Researcher: What surface does the binder cover?

Modeller: A mostly helical face of a winged helix-turn-helix transcriptional regulator from the PVC group, mixing nonpolar and charged side chains. The minibinder lays two helices across it. Every structure and binding outcome here is computed, not measured.

Researcher: The target sequence is: MSVIQVYKCLCDEQRLRILNLLQEGPLCVCHLMEILEADQVKISKQLRYMKQLGMVESERCAQWMIYRLADGGNPLLVENLKCLQDCAGESLAFAADLRKRREVTARGRLDETLCKSVPEIRAEA

The starting binder is: SPSRAENEQIHAETVARLTEEINRVVQGVRENKGLSEGEKEAVISEFEGLFAEYLAMVRNMALNG

Here is the predicted structure of the unmutated complex.
């Protein structure tokens, strides 16, 4: 993926928040909707766009479509997210999003739909 | 509790770190022997435009967060 495509993906607040969340592991659309308080149509369009760019991948796990960073995350993406988290994470809602992720995943919704690719989320609870 | 001065310092540090990353990317393009000088100029120009857009968005997110 070219550097141009990476920055095109980073130039949207909702996409940045999704990418920050996926850096901690895979999530389904339902989790993203709850954490970000966004409707399914908007989240699905963002995920489709990022998948078309090669930034994220999807995997079917039982009844769920699970999304993750492609190849564990592009290095340029990872460095950008780390910079934002370290310097301005509270100002950008990144820390709050990750706290809410822990709350949502601890309630066991991922446990009810677990497959081989999702056991890591359960361990965080 | 500190707010404006601290927020401006945090934002300046964020911009400085992101600018270092951008400079590495631009240098990588300049060193790419598979690109003509015209192609390098076009890629760098487009990338710098996207980066300016990115920084403006990050600043607005921080101000509105």
């Amino acid at each position: 993926m070219s550097v141009i495509q990476v920055y095109k993906c980073l130039c949207d607040e909702q996409r940045l928040r999704i990418l920050n969340l996926l850096q901690e592991g895979p999530l389904c659309v339902c989790h993203l909707m709850e954490i970000l308080e966004a409707d399914q149509v908007k989240i699905s369009k963002q995920l489709r766009y990022m998948k078309q760019l090669g930034m994220v991948e999807s995997e079917r796990c039982a009844q769920w479509m699970i999304y993750r960073l492609a190849d564990g995350g592009n290095p340029l993406l990872v460095e950008n997210l780390k910079c934002l988290q370290d310097c301005a994470g509270e100002s950008l809602a990144f820390a709050a999003d990750l706290r809410k992720r822990r709350e949502v995943t601890a309630r066991g919704r991922l446990d009810e739909t677990l497959c081989k690719s999702v056991p890591e989320i359960r361990a965080e609870a | 509790s500190p707010s404006r001065a601290e927020n401006e310092q945090i934002h300046a540090e964020t911009v400085a770190r992101l600018t270092e990353e951008i400079n590495r990317v631009v240098q990588g393009v300049r060193e790419n022997k598979g690109l003509s000088e015209g192609e390098k100029e076009a890629v760098i120009s487009e990338f710098e435009g996207l980066f300016a857009e990115y920084l403006a968005m990050v600043r607005n997110m921080a101000l509105n967060g």

Each round mutates the parent, the best binder so far. What does E21I do?

Modeller: The modelled interaction gets much stronger, and this becomes the parent. On the binder's first helix, E21 lies against target L76 and E79, putting two negative charges close together. I21 rests on target E79 and N80, probably relieving that repulsion while supplying a nonpolar surface.

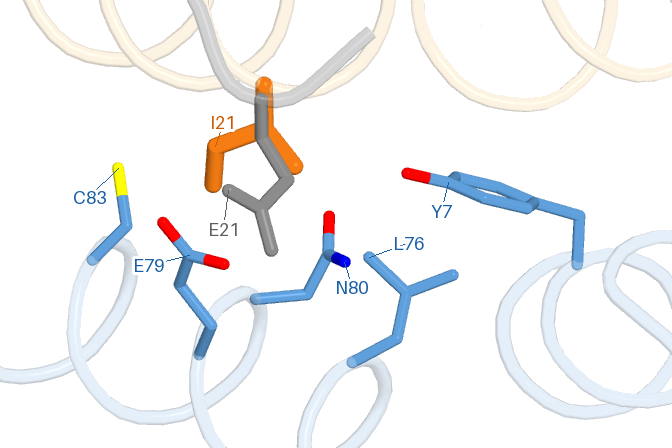
E21I, with the old side chain gray, the new one orange, and target residues including L76, E79 and N80 blue. Only one of the repeated predictions is pictured each time, with dashes for its possible hydrogen bonds; the description keeps to bonds found in a majority of the models.

Researcher: What about E53S with M61V?

Modeller: The pair is expected to hurt badly. On the second helix, S53 gives up the contact with target C11, while V61 keeps target E13 but trades L16 and L92 for F94. Both side chains shorten, so lost reach at either could be responsible.

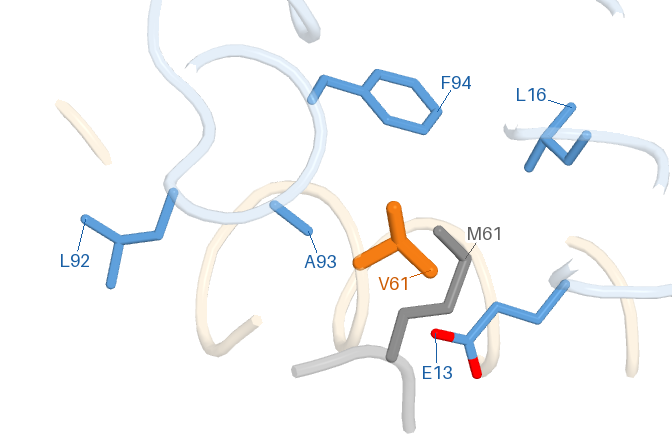
M61V beside target E13, L16, L92 and F94.

Researcher: And L18P?

Modeller: Predicted binding gets far weaker. L18 sits against target N80 and C83, whereas proline only grazes C83. Proline also lacks the backbone hydrogen that helical hydrogen bonding needs, so it may unsettle the first helix.

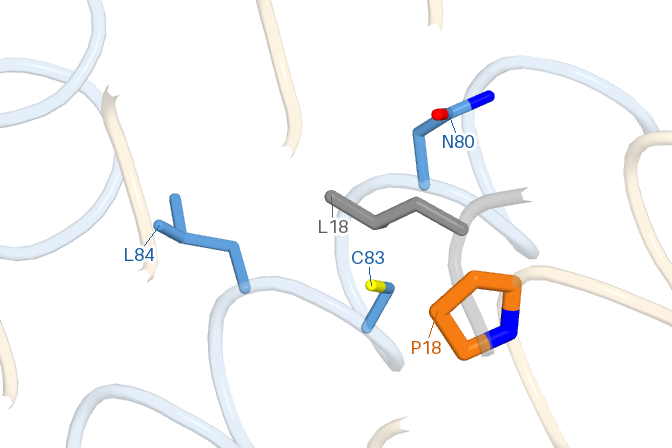
L18P near target N80, C83 and L84.

Researcher: How do I10F, Y54M and G65I fare together?

Modeller: They are expected to hurt. Binder position 10 shifts from target A88 to G89, and I65 finds no steady partner. M54 keeps target Y7 and L10 but loses C11 and tyrosine's hydrogen bond to N80. Losing the ring is a plausible cause, though this round cannot isolate it.

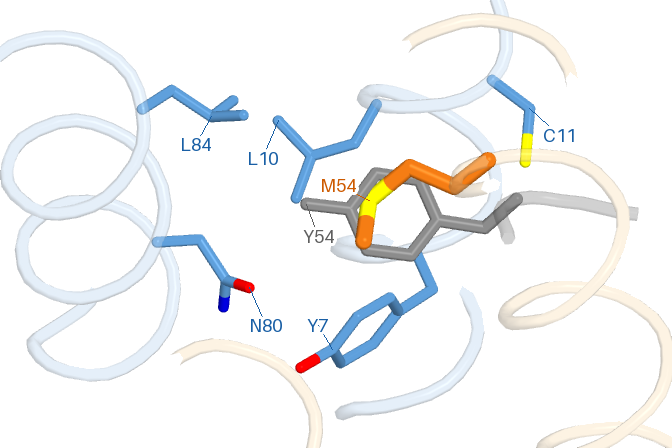
Y54M among target Y7, L10, C11 and N80.

Researcher: What happens with V58E, A62E and L63K?

Modeller: The modelled interaction weakens greatly, and no reliable bound arrangement emerges. In the parent, V58 meets target L84, while A62 and L63 skim target S91 and L92. Burying charges near those leucines is probably costly.

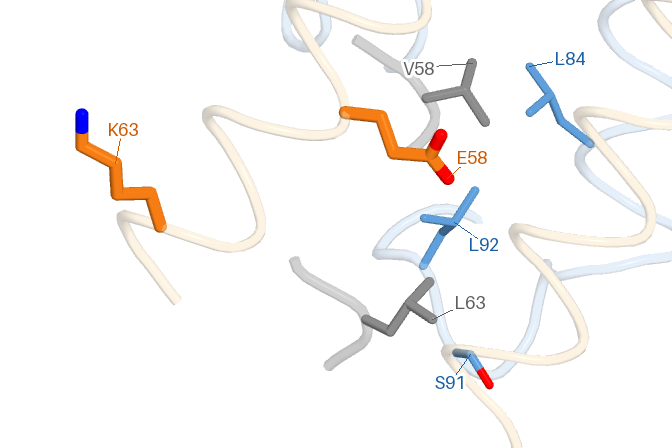
L63K and V58E laid onto the parent's pose, near target L84, S91 and L92.

Researcher: And T14M with V25T?

Modeller: These weaken the modelled interaction. On the first helix, M14 adds target L84 to its C87 contact, but T25 keeps target V3 and loses L76. A hydroxyl may suit that nonpolar patch poorly, or the larger methionine may disturb its neighbours, as binder I10 and R17 both lose contacts.

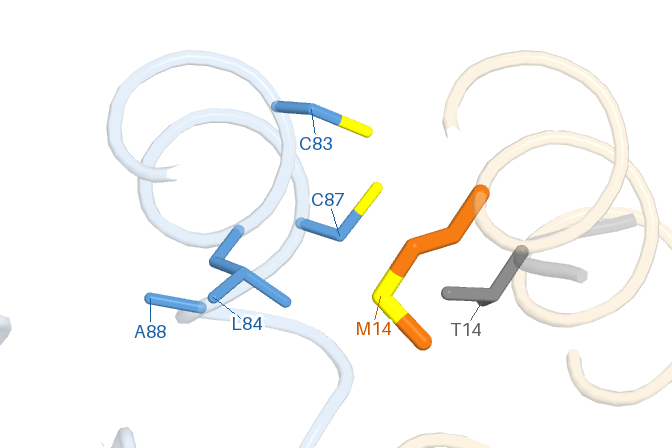
T14M beside target C83, L84 and C87.

Researcher: What does I21K do?

Modeller: It is expected to hurt severely, leaving the binder's placement uncertain. Lysine might seem a natural partner for target E79, yet isoleucine, lying against E79 and N80, outperforms either charge. That suggests this position rewards nonpolar packing over charge pairing.

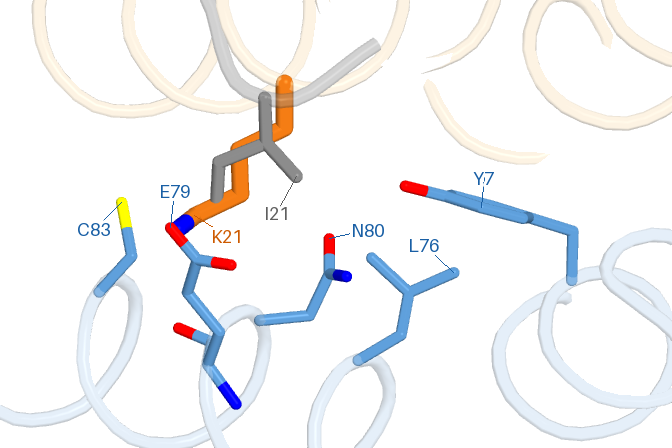
I21K laid onto the parent's pose, near target L76, E79 and N80.

Researcher: How about G65Q, at the binder's tail?

Modeller: Predicted binding is about the same, so the parent stays. Glycine brushes target L92, and glutamine makes similarly faint contact with L92 and A93.

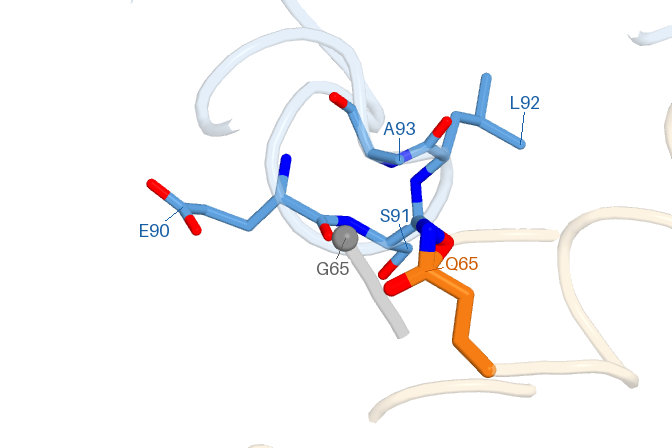
G65Q near target L92 and A93, with the parent laid onto the new pose.

Researcher: And G65N?

Modeller: The modelled interaction hardly changes. Asparagine exchanges a glancing contact with target L92 for one with S91, consistent with a tail that contributes little.

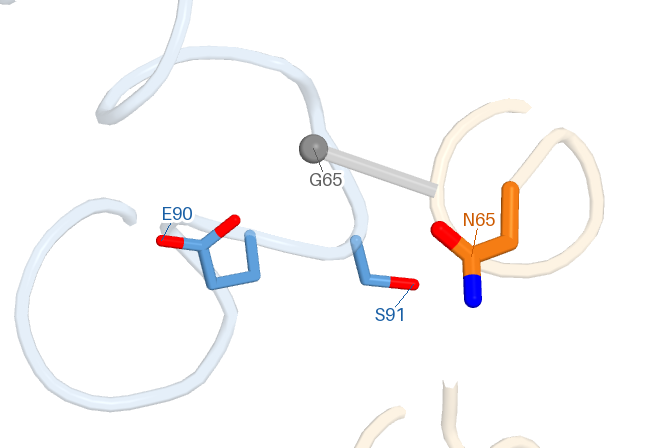
G65N near target E90 and S91, with the parent laid onto the new pose.

Researcher: What about I22F, M57V and G65Q together?

Modeller: They are expected to help, and all three pass into the new parent. F22 meets target Y7 as isoleucine does, now offering an aromatic ring. V57 keeps target C11 and D12 and swaps L16 for E13, while Q65 settles against target S91 and L92. Since G65Q alone is neutral, the other two are likelier contributors, but neither is isolated.

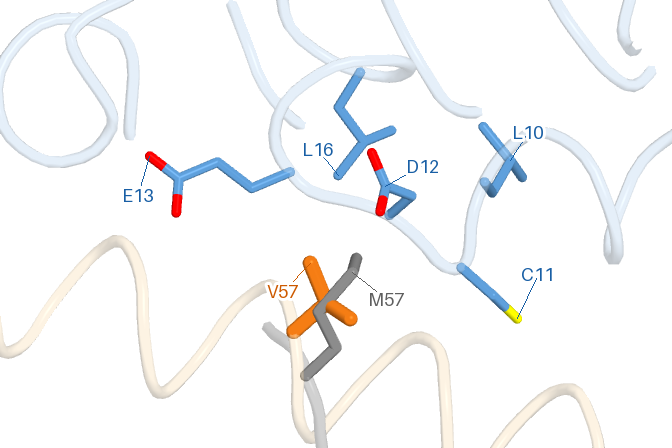
M57V beside target C11, D12, E13 and L16.

Researcher: What does V58I do on that parent?

Modeller: It leaves predicted binding about level and is not kept. Isoleucine retains target L84 and also reaches L92, but the added contact brings no evident benefit.

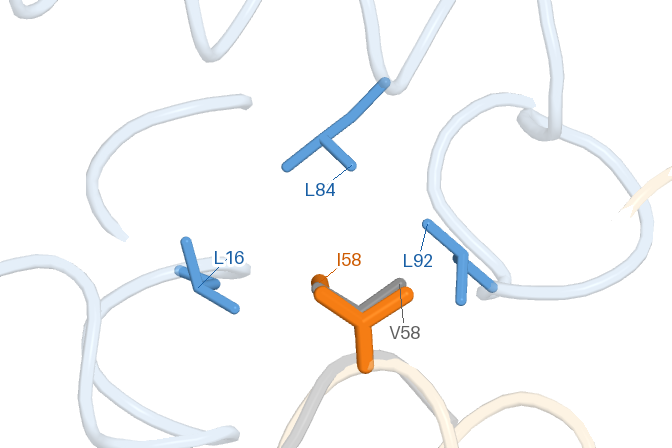
V58I among target L16, L84 and L92.

Researcher: And F47V with M61R?

Modeller: The modelled interaction holds steady, and the parent stays. Binder position 47 moves from target V3 and I4 to Y7. R61 loses target L92 and forms a salt bridge with E13, but also approaches the target's positive R17. Attraction and repulsion may cancel, as may the two mutations.

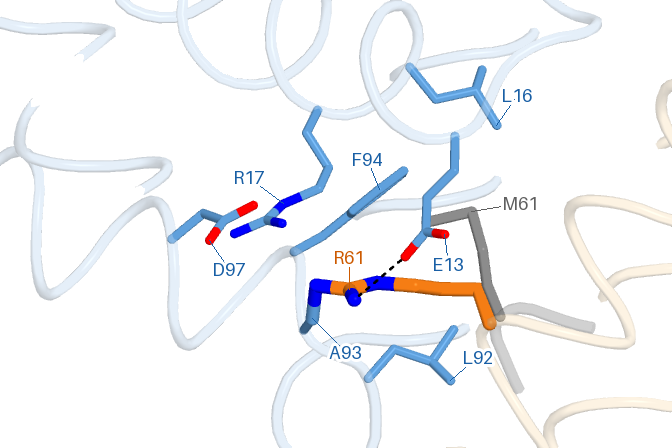
M61R near target E13, R17, L92 and A93.

Researcher: What about Y54F?

Modeller: It is expected to make little difference, so tyrosine stays. Phenylalanine loses the hydrogen bond to target N80, keeps Y7, L10 and L84, and adds L16. Because only the hydroxyl is removed, this suggests the ring's packing matters more than that bond.

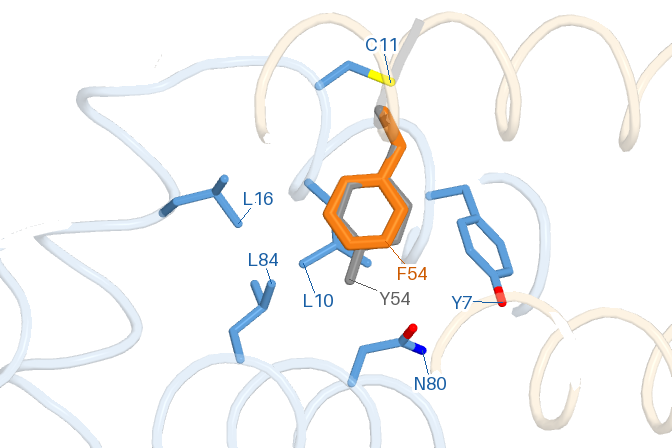
Y54F among target Y7, L10, L16, N80 and L84.

Researcher: And F47K with Y54N?

Modeller: Predicted binding becomes much weaker, with no dependable pose. In the parent, F47 covers target V3 and I4, and Y54 lies among target Y7, L10, N80 and L84. Replacing both rings with polar groups probably strips away important hydrophobic packing.

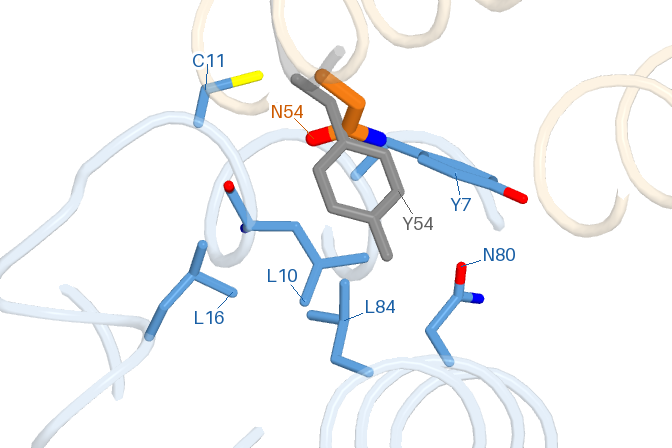
Y54N laid onto the parent's pose, among target Y7, L10, N80 and L84.

Researcher: How do E20A, F51H and V58I fare?

Modeller: The modelled interaction is essentially unchanged, and none is carried forward. Binder position 20 has no lasting target contact either way. H51 touches target Y7 more lightly than phenylalanine does, and I58 again adds target L92. Close packing at binder position 51 appears dispensable here.

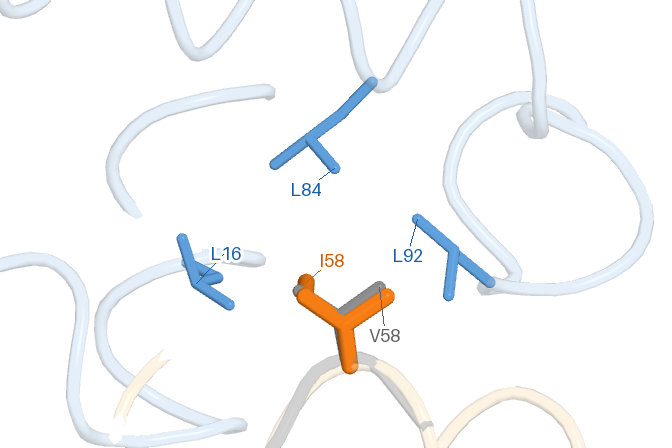
V58I beside target L16, L84 and L92.

Researcher: What happens with Y54T and V57Y?

Modeller: Together they are expected to hurt greatly. T54 touches target L10 and hydrogen-bonds to its backbone, but loses Y7, N80 and L84. Y57 keeps target E13 while losing C11 and D12. A ring one helical turn along apparently cannot replace the missing one, and may itself fit poorly.

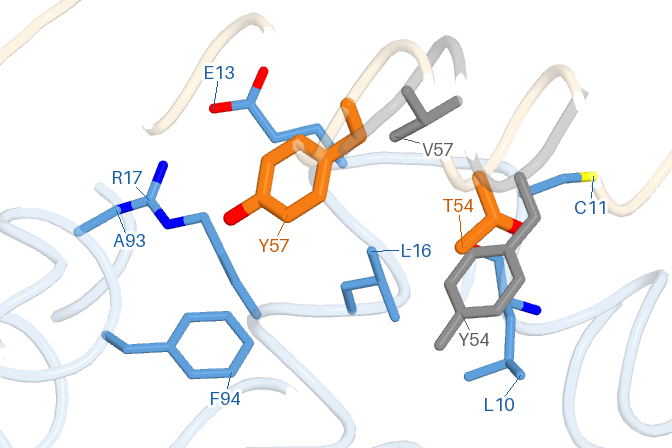
V57Y and Y54T near target L10, C11 and E13.

Researcher: What does Q65I do?

Modeller: Predicted binding barely moves, so glutamine stays. Isoleucine gives up the contacts with target S91 and L92 at no evident cost, again suggesting that the tail matters little.

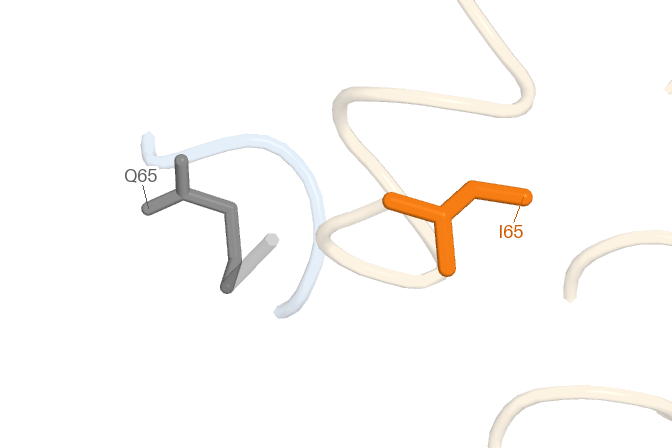
Q65I with the parent laid onto the new pose and no target residue close enough to draw.

Researcher: And F47L with A62I?

Modeller: The modelled interaction gets stronger, and both mutations pass into the new parent. L47 preserves the contacts with target V3 and I4. Where alanine only skims target S91 and L92, I62 presses against both and A88, and binder N7 gains a hydrogen bond to target S91. Filling that space is a plausible explanation, although neither mutation appears alone.

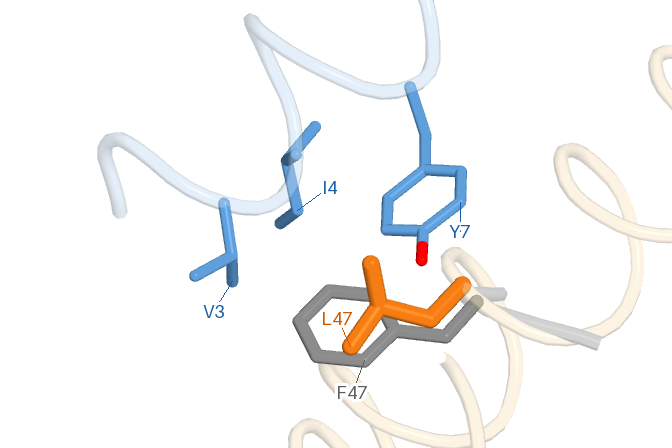
F47L beside target V3, I4 and Y7.

Researcher: Which design is best overall?

Modeller: The one carrying E21I, I22F, F47L, M57V, A62I and G65Q, with a confidently modelled interface and far stronger predicted binding than the start.

Its sequence is: SPSRAENEQIHAETVARLTEIFNRVVQGVRENKGLSEGEKEAVISELEGLFAEYLAVVRNMILNQ

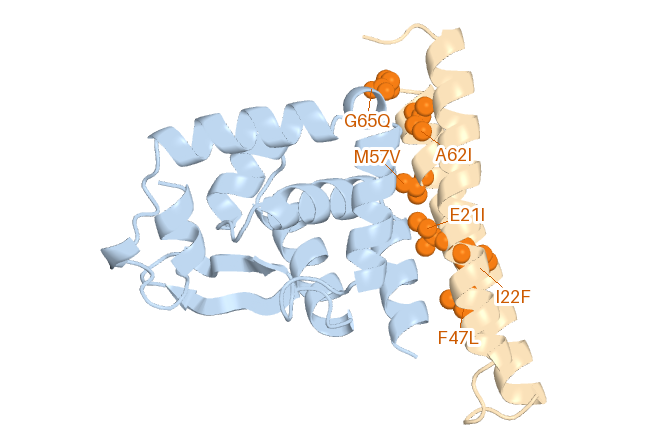
The whole final complex, target pale blue and binder pale orange, with side chains that differ from the start as orange spheres.

Researcher: What does this target want from a binder?

Modeller: The predictions favor a nonpolar side chain at binder position 21, against target E79 and N80, and leucine rather than proline at binder 18. They favor an aromatic ring at binder 54, beside target Y7 and L10, with the hydroxyl optional. Combined mutations more tentatively support phenylalanine at binder 22, valine at 57, and hydrophobic residues at 47, over target V3 and I4, and at 58 and 62, near target L84 and L92. Binder position 65 is permissive. The predictions disfavor either charge at 21, small polar residues at 54, and a cluster of charges at the end of the second helix.